An antibody Fv against FAD assembly factor SdhE

The target is FAD assembly factor SdhE from Hyphomicrobiales: MNMRDCNVTTPADRDSTPADESRRRKLGFRCWHRGTREMDLLLGRFADANLAAMSDAEVAELERLVEAPDPELFGWIAGTRPVPANYDTPMLAAIRDFHRRHPVSGAI

The starting Fv, numbered sequentially along each chain: VH: QVQLQQSGAELVRPGASVTLSCKASGYTPDIPEIHWVKQTPVHGLEWIGTIDLEDGFAAYNQKFKGKAILTAGKSSSTAYMELRSLTSEDSAVYYCTGGKIAFAYWGQGTLVTVSA VL: DVVMTQTPLSLPVSLGDQASISCRSSQSLVDLFGITWLHWYLQKPGQSPNLLIYKASNRYSGVPDRFSGSGSGTDFTLKISRVEAEDLGVYFCSQDYHRPITFGGGTKLEIK

Here is the predicted structure of the unmutated complex.
């Protein structure tokens, strides 16, 4: 069971402002509502720091990446599982690099 | 002071729906989301789901998906929970709760009684 | 789902006694960053739950120092050094490491 896309509900994403802004906020919410606290911290902190500056192509890559089951995604980020070729992408590398540079502090 | 104020007790018939509300007064960044929790003598406390008051995005305990529907009114700082297709199993006290760390703030609870 | 098991179910005490309540989780609540996602709440008669202890051992604001939490992994303990009348009620542990968030079944602290 995965709490990602199946468990998230939203208001209508289209409005008179750029639909892109609403799309990004939805993705941020998805990144913070994973199956475990460490997944929340790994994806959510990355999204908070980077999502606003991503290109549309990068947003689409992150959207696809967060569709992966949490145990697989966690293993890829933490380096405890081999990464399948179709997920070995610049986005995954960026997430790993972010956490190398900004480790989670115990203040949480 | 942040306070969560819930709507009043509901007496409803099986098969009906009911919508409960939870208004956050003094709302601050200290409550980014409102969570809903069910309490019964048999099952104790059960987490139902959470909702973001800013954008209305919700995430659910799979056990309650389809039973509970969470919505939000941003301008009123109010979270809503609709309970559908009520049965006697839905009779409970329902709390809204939140906080940055664990559930620091709780509403007073809403008693729902489902009776023929 | 992570099962949270509390013992005892009922704990009769005299005022001034020390009280000790156990909570066990079916899975570890310690994340890879070393953070323990176990919390304690007190529900006094006729009231909503109130947060007492967060992240296993940290007292929430306004909670008297007679309350202490300890433990790691899957075994946790809440202690009250000298029980006062205001401490009576039902104590719940809760975990929010694994979704869905789950609670223990409760321990009723009551006067002998």
């Amino acid at each position: 069971m995965n709490m990602r896309d199946c468990n998230v509900t939203t208001p209508a994403d289209r409005d008179s402002t750029p639909a892109d802004e609403s799309r990004r906020r939805k993705l941020g919410f998805r990144c913070w509502h994973r199956g475990t606290r460490e997944m929340d911290l790994l994806l959510g902190r990355f999204a908070d720091a980077n999502l606003a500056a991503m290109s549309d192509a990068e947003v689409a890559e992150l959207e696809r990446l967060v569709e992966a089951p949490d145990p697989e995604l966690f293993g890829w980020i933490a380096g405890t599982r081999p990464v399948p070729a179709n997920y070995d992408t610049p986005m995954l590398a960026a997430i790993r690099d972010f956490h190398r540079r900004h480790p989670v502090s115990g203040a949480i | 002071q942040v306070q969560l104020q819930q709507s009043g007790a509901e007496l409803v018939r099986p098969g009906a729906s009911v919508t409960l509300s939870c208004k956050a007064s003094g709302y601050t960044p200290d409550i980014p989301e409102i969570h809903w929790v069910k309490q019964t003598p048999v099952h104790g406390l059960e987490w139902i789901g959470t909702i973001d008051l800013e954008d209305g995005f919700a995430a659910y305990n799979q056990k309650f998906k389809g039973k509970a529907i969470l919505t939000a009114g941003k301008s009123s700082s109010t979270a809503y929970m609709e309970l559908r297709s009520l049965t006697s199993e839905d009779s409970a006290v329902y709390y809204c709760t939140g906080g940055k760390i664990a559930f620091a703030y709780w509403g007073q609870g809403t008693l729902v009684t489902v009776s023929a | 789902d992570v099962v949270m098991t509390q013992t005892p179910l009922s704990l009769p005490v005299s005022l001034g006694d020390q009280a000790s309540i156990s909570c066990r989780s079916s899975q570890s609540l310690v994340d890879l960053f070393g953070i323990t996602w176990l919390h304690w709440y007190l529900q006094k008669p006729g009231q909503s739950p109130n947060l007492l202890i967060y992240k296993a051992s940290n007292r929430y604001s306004g909670v008297p120092d007679r309350f202490s939490g300890s433990g790691s992994g899957t075994d946790f303990t809440l202690k009250i050094s000298r029980v006062e009348a205001e401490d009576l009620g039902v104590y719940f542990c809760s975990q929010d490491y694994h979704r869905p968030i789950t609670f223990g079944g409760g321990t009723k602290l009551e006067i002998k």

Every structure and binding effect described here is a computational prediction, not a measurement.

The first design combines heavy-chain D52N with light-chain R99K. D52 rests on target F29, while R99 forms a backbone hydrogen bond with target G35 and a salt bridge with target D40. With these edits, the binder is predicted to grip the target far worse than the starting Fv, which remains the incumbent. No reliable pose emerges, and neither edit can be blamed alone.

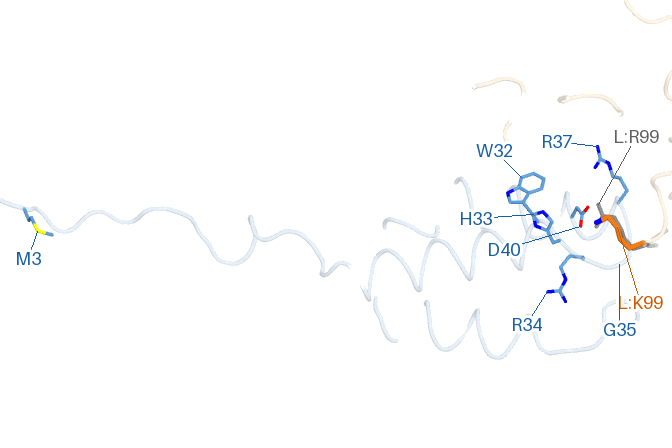
Light-chain R99K near target G35, R37 and D40, with the old side chain gray, the new one orange and target residues blue. Dashes in these pictures mark polar contacts in a single prediction; only those that persist from model to model count as bonds in the text.

Light-chain Y97R replaces a CDR-L3 tyrosine that lies against target R37 and E38 and hydrogen-bonds to both. With this edit, the modelled binder appears to bind more tightly, and it becomes the incumbent. Arginine keeps the backbone bond to R37 and forms a salt bridge with E38, so charge complementarity probably explains the gain.

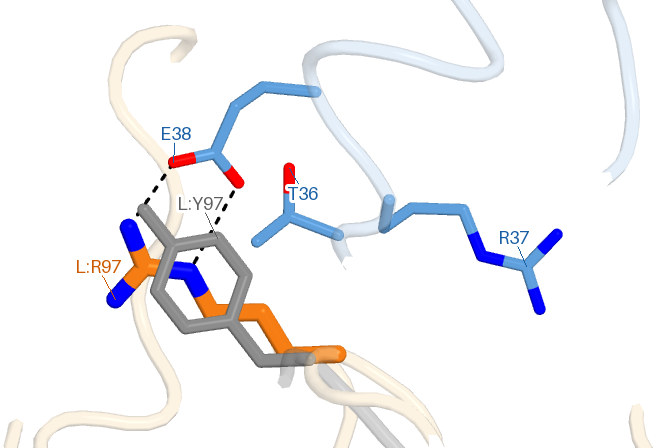
Light-chain Y97R beside target T36, R37 and E38.

Heavy-chain F57L removes a CDR-H2 ring that spans target R25, K26 and F29. The complex is predicted to bind far less tightly than the incumbent. Leucine no longer reaches R25, and light-chain R99 loses its salt bridge to target D40. The smaller side chain may cover this helix poorly in the present loop.

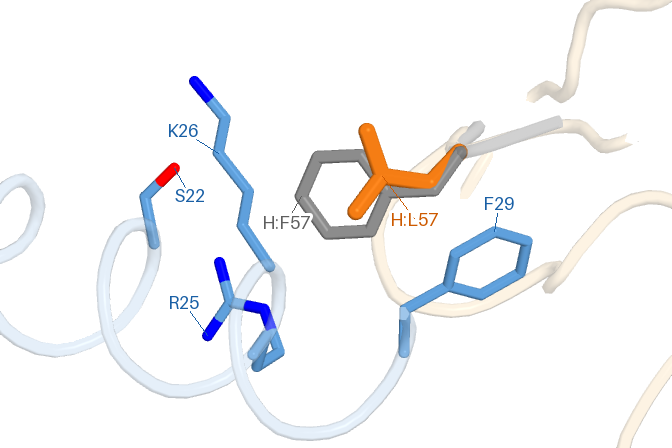
Heavy-chain F57L with target R25, K26 and F29.

Light-chain F33R and D96Y come together. F33 sits among target E38, L41, L42 and V104, and D96 pairs with target R37. By the model's reckoning, this variant is a far weaker binder, with no dependable pose. Placing charge in a largely hydrophobic patch and removing a salt bridge could each be costly.

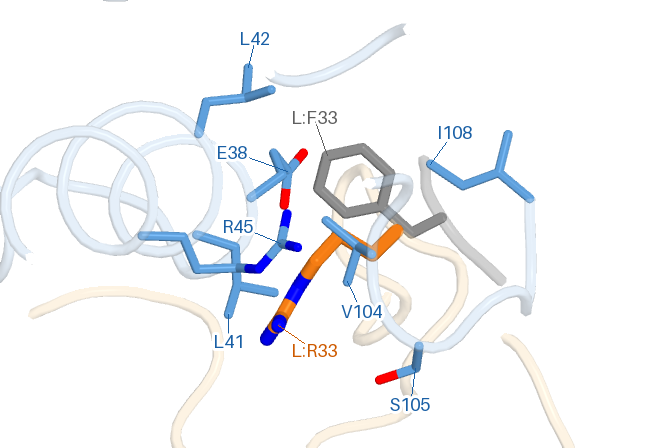
Light-chain F33R, laid onto the earlier design's pose, among target E38, L41, L42 and V104.

Heavy-chain D55Y replaces the CDR-H2 aspartate that forms a salt bridge with target R25. In this model, the edit leaves the Fv no better or worse at binding, and it is not kept. Tyrosine still lies against R25, and its broad surface may compensate for the lost charge pair.

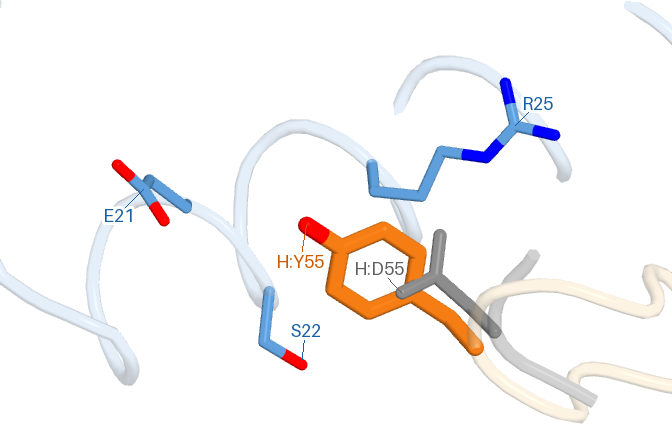
Heavy-chain D55Y near target E21, S22 and R25.

Heavy-chain D55S and F57S shrink both the partner of target R25 and the ring over target R25, K26 and F29. With both serines, the binder is expected to grip about the same, so the incumbent stays. S55 touches R25 and S57 only F29. These thinner contacts do not explain why the pair is tolerated.

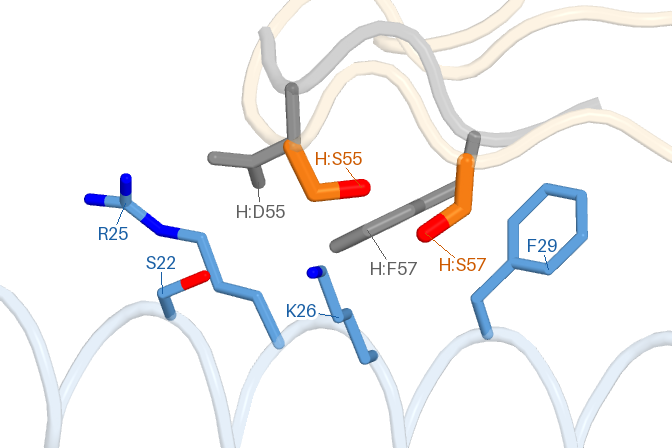
Heavy-chain D55S and F57S with target R25, K26 and F29.

Heavy-chain F57V puts a short, branched side chain in place of that same ring. With valine, the binder appears in the model to bind far less tightly. Its pose is too uncertain to supply a reason.

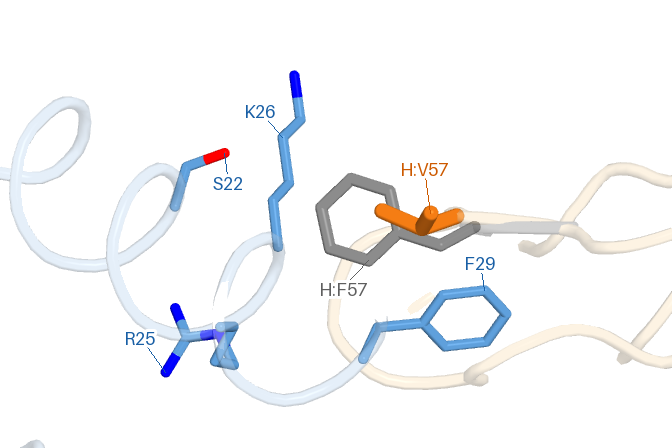
Heavy-chain F57V beside target R25, K26 and F29.

Light-chain H98F alters a CDR-L3 histidine that only grazes target G35 and T36. The computed complex binds more tightly than the incumbent, and the edit is carried forward with Y97R. Phenylalanine settles against T36, suggesting that a larger, nonpolar ring turns a marginal contact into useful packing.

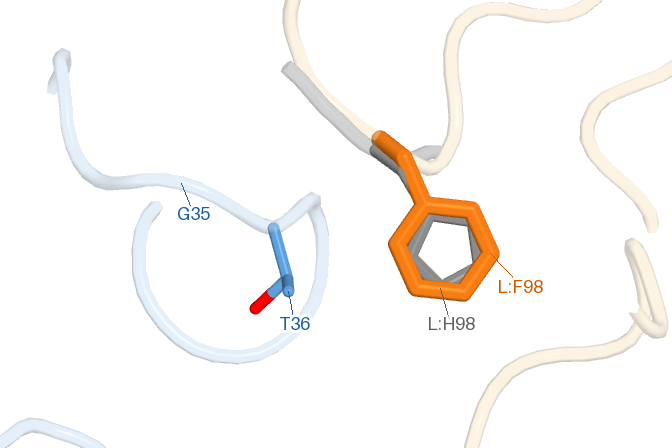
Light-chain H98F beside target G35 and T36.

Heavy-chain F57V returns with light-chain I35N. In the incumbent, F57 covers target R25, K26 and F29, and I35 touches target G106. The model reckons this variant a far weaker binder. Valine retains only F29, asparagine finds no steady partner, and heavy-chain D55 loses its salt bridge. Since valine alone is already damaging, the cost of I35N is unclear.

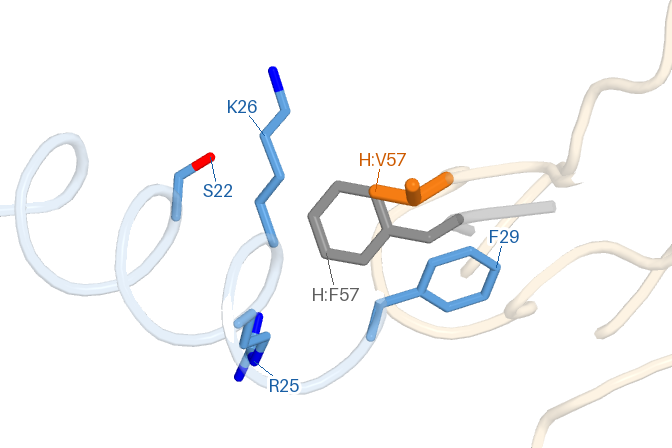
Heavy-chain F57V with target S22, R25, K26 and F29.

Heavy-chain F57S, again removing the ring on the target helix, is paired with light-chain D31G, which removes an aspartate lying against the like-charged target E38. In this model, the pair leaves the Fv far worse at binding. Serine touches only target F29, and glycine scarcely reaches E38. Salt bridges from heavy-chain D55 to target R25 and from light-chain D96 to target R37 disappear, perhaps outweighing any relief of repulsion.

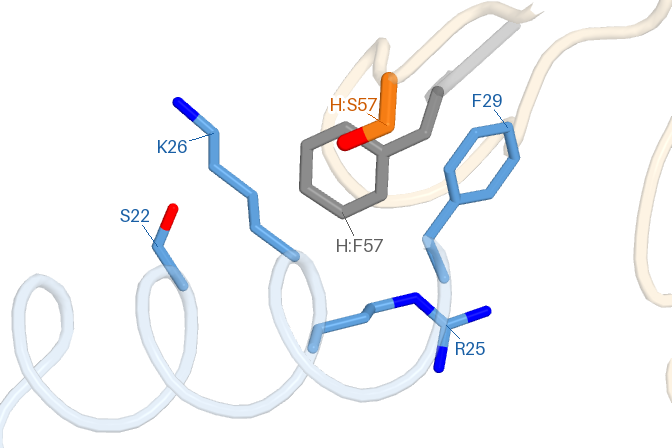
Heavy-chain F57S near target R25, K26 and F29.

Heavy-chain F57Y adds a hydroxyl to the ring that meets target R25, K26 and F29. With tyrosine, the predicted grip is worse. The ring keeps K26 and F29 but loses R25, so aromatic character alone seems insufficient to reproduce the fit of phenylalanine.

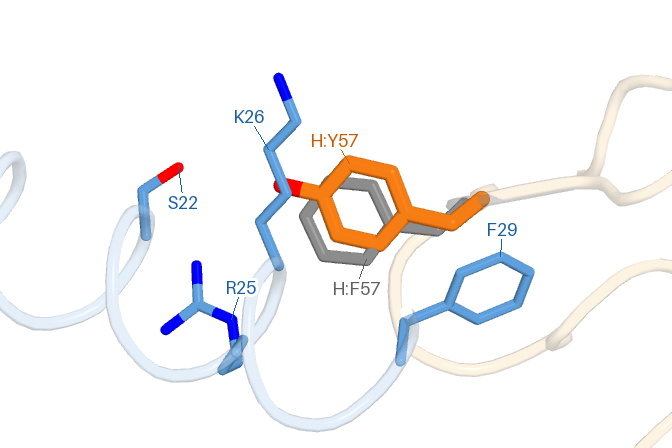
Heavy-chain F57Y with target R25, K26 and F29.

Light-chain W37E replaces a framework tryptophan that leans on target R37. With glutamate, the modelled binder appears to bind far less tightly. The new acid pairs with R37, but light-chain D96 loses its own bridge to that arginine, as does light-chain R99 to target D40. The edit probably just exchanges one acidic partner for another while sacrificing a broad ring.

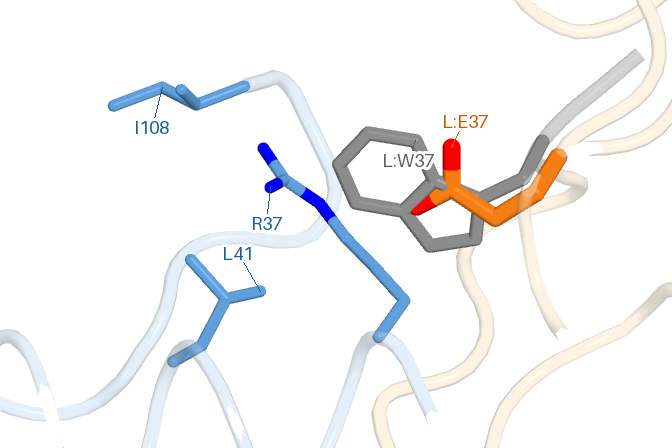
Light-chain W37E among target R37, L41 and I108.

Heavy-chain D55Y is now joined by light-chain L32P. D55 pairs with target R25, while L32, in CDR-L1, touches target E38 and F74 and makes a backbone hydrogen bond to E38. The complex is predicted to bind more tightly than the incumbent, and both edits are kept. In a shifted pose, tyrosine rests on R25 and proline on E38 and F74, without the salt bridge or hydrogen bond. D55Y alone is neutral in an earlier background, which points tentatively to proline, perhaps through a stiffer loop.

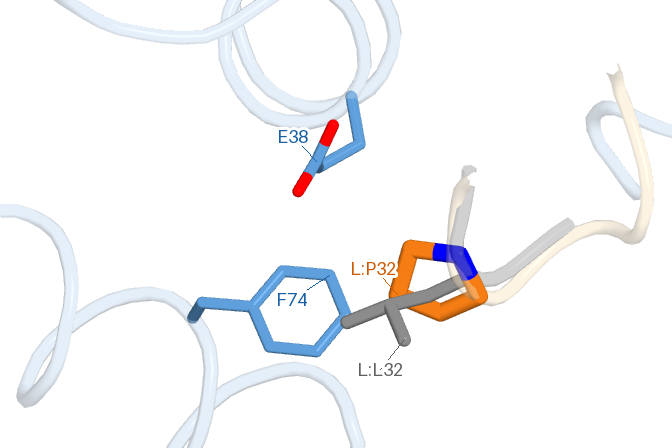
Light-chain L32P beside target E38 and F74.

Heavy-chain K100R changes a CDR-H3 lysine that has no lasting contact with the target. By the model's reckoning, the variant is about as good a binder as the incumbent, which stays. The pose shifts, but arginine also finds no steady partner, which probably explains the indifference.

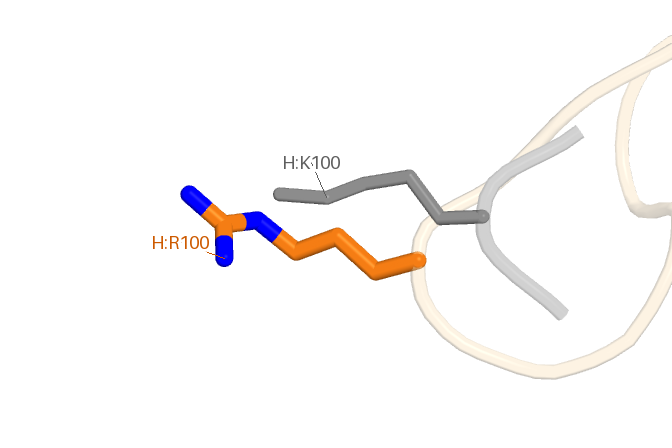
Heavy-chain K100R, with no target residue near enough to draw.

Light-chain D96S and R97K alter neighbours that form salt bridges with target R37 and E38, respectively. In this model, the edits leave the Fv worse at binding. The pose moves, and lysine preserves both the bridge to E38 and the backbone bond to R37, whereas serine hardly reaches R37. The missing aspartate is the likelier cause, although it is not tested alone.

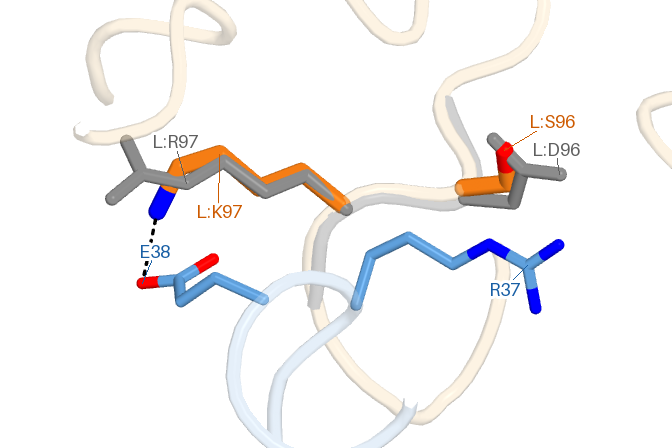
Light-chain D96S and R97K near target R37 and E38, with the old binder laid onto the new pose.

Heavy-chain D52H and F57L change two residues that share target F29, with F57 also touching target R25 and K26. With this pair, the binder is predicted to grip better, and it becomes the incumbent. Histidine rests on F29 and leucine on K26 and F29. Heavy-chain E54 gains a salt bridge with R25, although heavy-chain K74 brings a like charge near that arginine and light-chain R99 loses its bridge to target D40. Since F57L alone fares badly in an earlier background, histidine or the intervening edits may supply the surroundings that leucine needs.

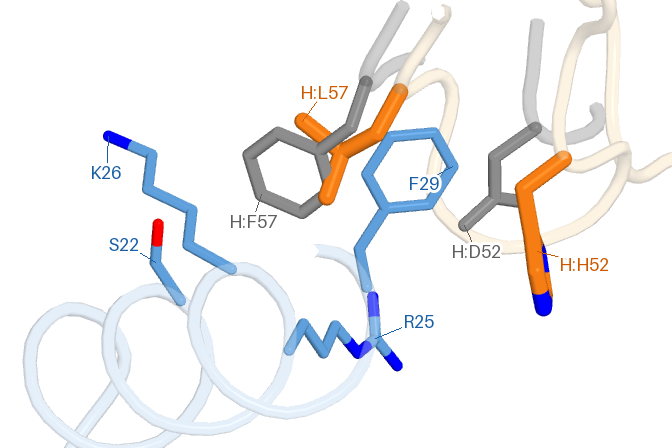
Heavy-chain D52H and F57L with target R25, K26 and F29.

Light-chain P32G removes the proline lying against target E38 and F74. With glycine, the binder appears in the model to bind less tightly, and proline stays. Glycine only brushes F74, and heavy-chain E54 loses its bridge to target R25, even as heavy-chain Y55 gains contacts with target G28, F29 and D48. Reduced packing and a more flexible loop are both plausible causes.

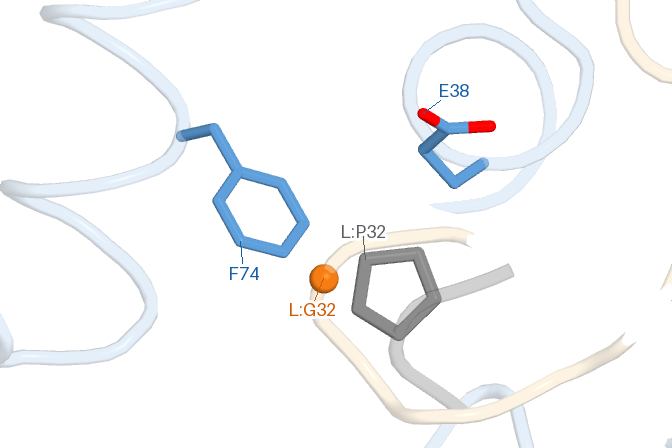
Light-chain P32G beside target E38 and F74.

The best design carries heavy-chain D52H, D55Y and F57L with light-chain L32P, Y97R and H98F, and it is predicted to bind far better than the starting Fv.

Its sequence: VH: QVQLQQSGAELVRPGASVTLSCKASGYTPDIPEIHWVKQTPVHGLEWIGTIHLEYGLAAYNQKFKGKAILTAGKSSSTAYMELRSLTSEDSAVYYCTGGKIAFAYWGQGTLVTVSA VL: DVVMTQTPLSLPVSLGDQASISCRSSQSLVDPFGITWLHWYLQKPGQSPNLLIYKASNRYSGVPDRFSGSGSGTDFTLKISRVEAEDLGVYFCSQDRFRPITFGGGTKLEIK

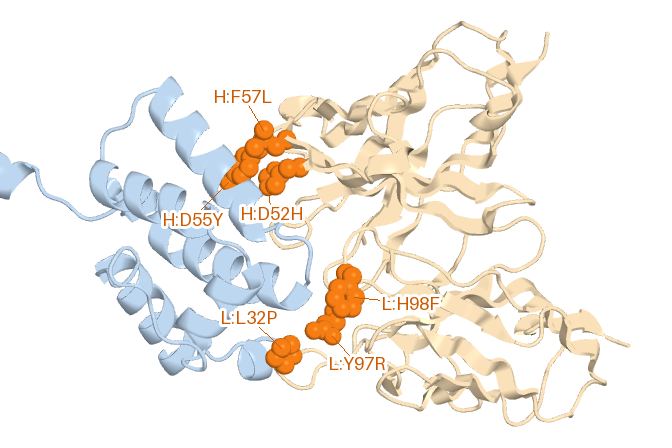
The whole final complex, with the target pale blue, the binder pale orange and side chains that differ from the start as orange spheres.

Against SdhE, the predictions favor a light chain that answers the adjacent charges of target R37 and E38, with aspartate at 96 and arginine at 97. Around these they favor light-chain packing: phenylalanine at 98 on target T36, proline at 32 on target E38 and F74, and tryptophan at 37 on target R37. Light-chain F33, on the hydrophobic patch, and R99, whose backbone holds target G35, seem worth retaining, though neither is edited alone. The predictions disfavor glycine at light-chain 32 and an acid in place of light-chain W37.

In the heavy chain, they favor covering the target helix bearing R25, K26 and F29 with H52, Y55 and L57 together, while E54 supplies the countercharge to R25. Changing heavy-chain F57 in isolation is disfavored for every substitute tried that way. Its replacement preserves or improves predicted binding only in designs that also replace a nearby aspartate, so this loop is best treated as a unit.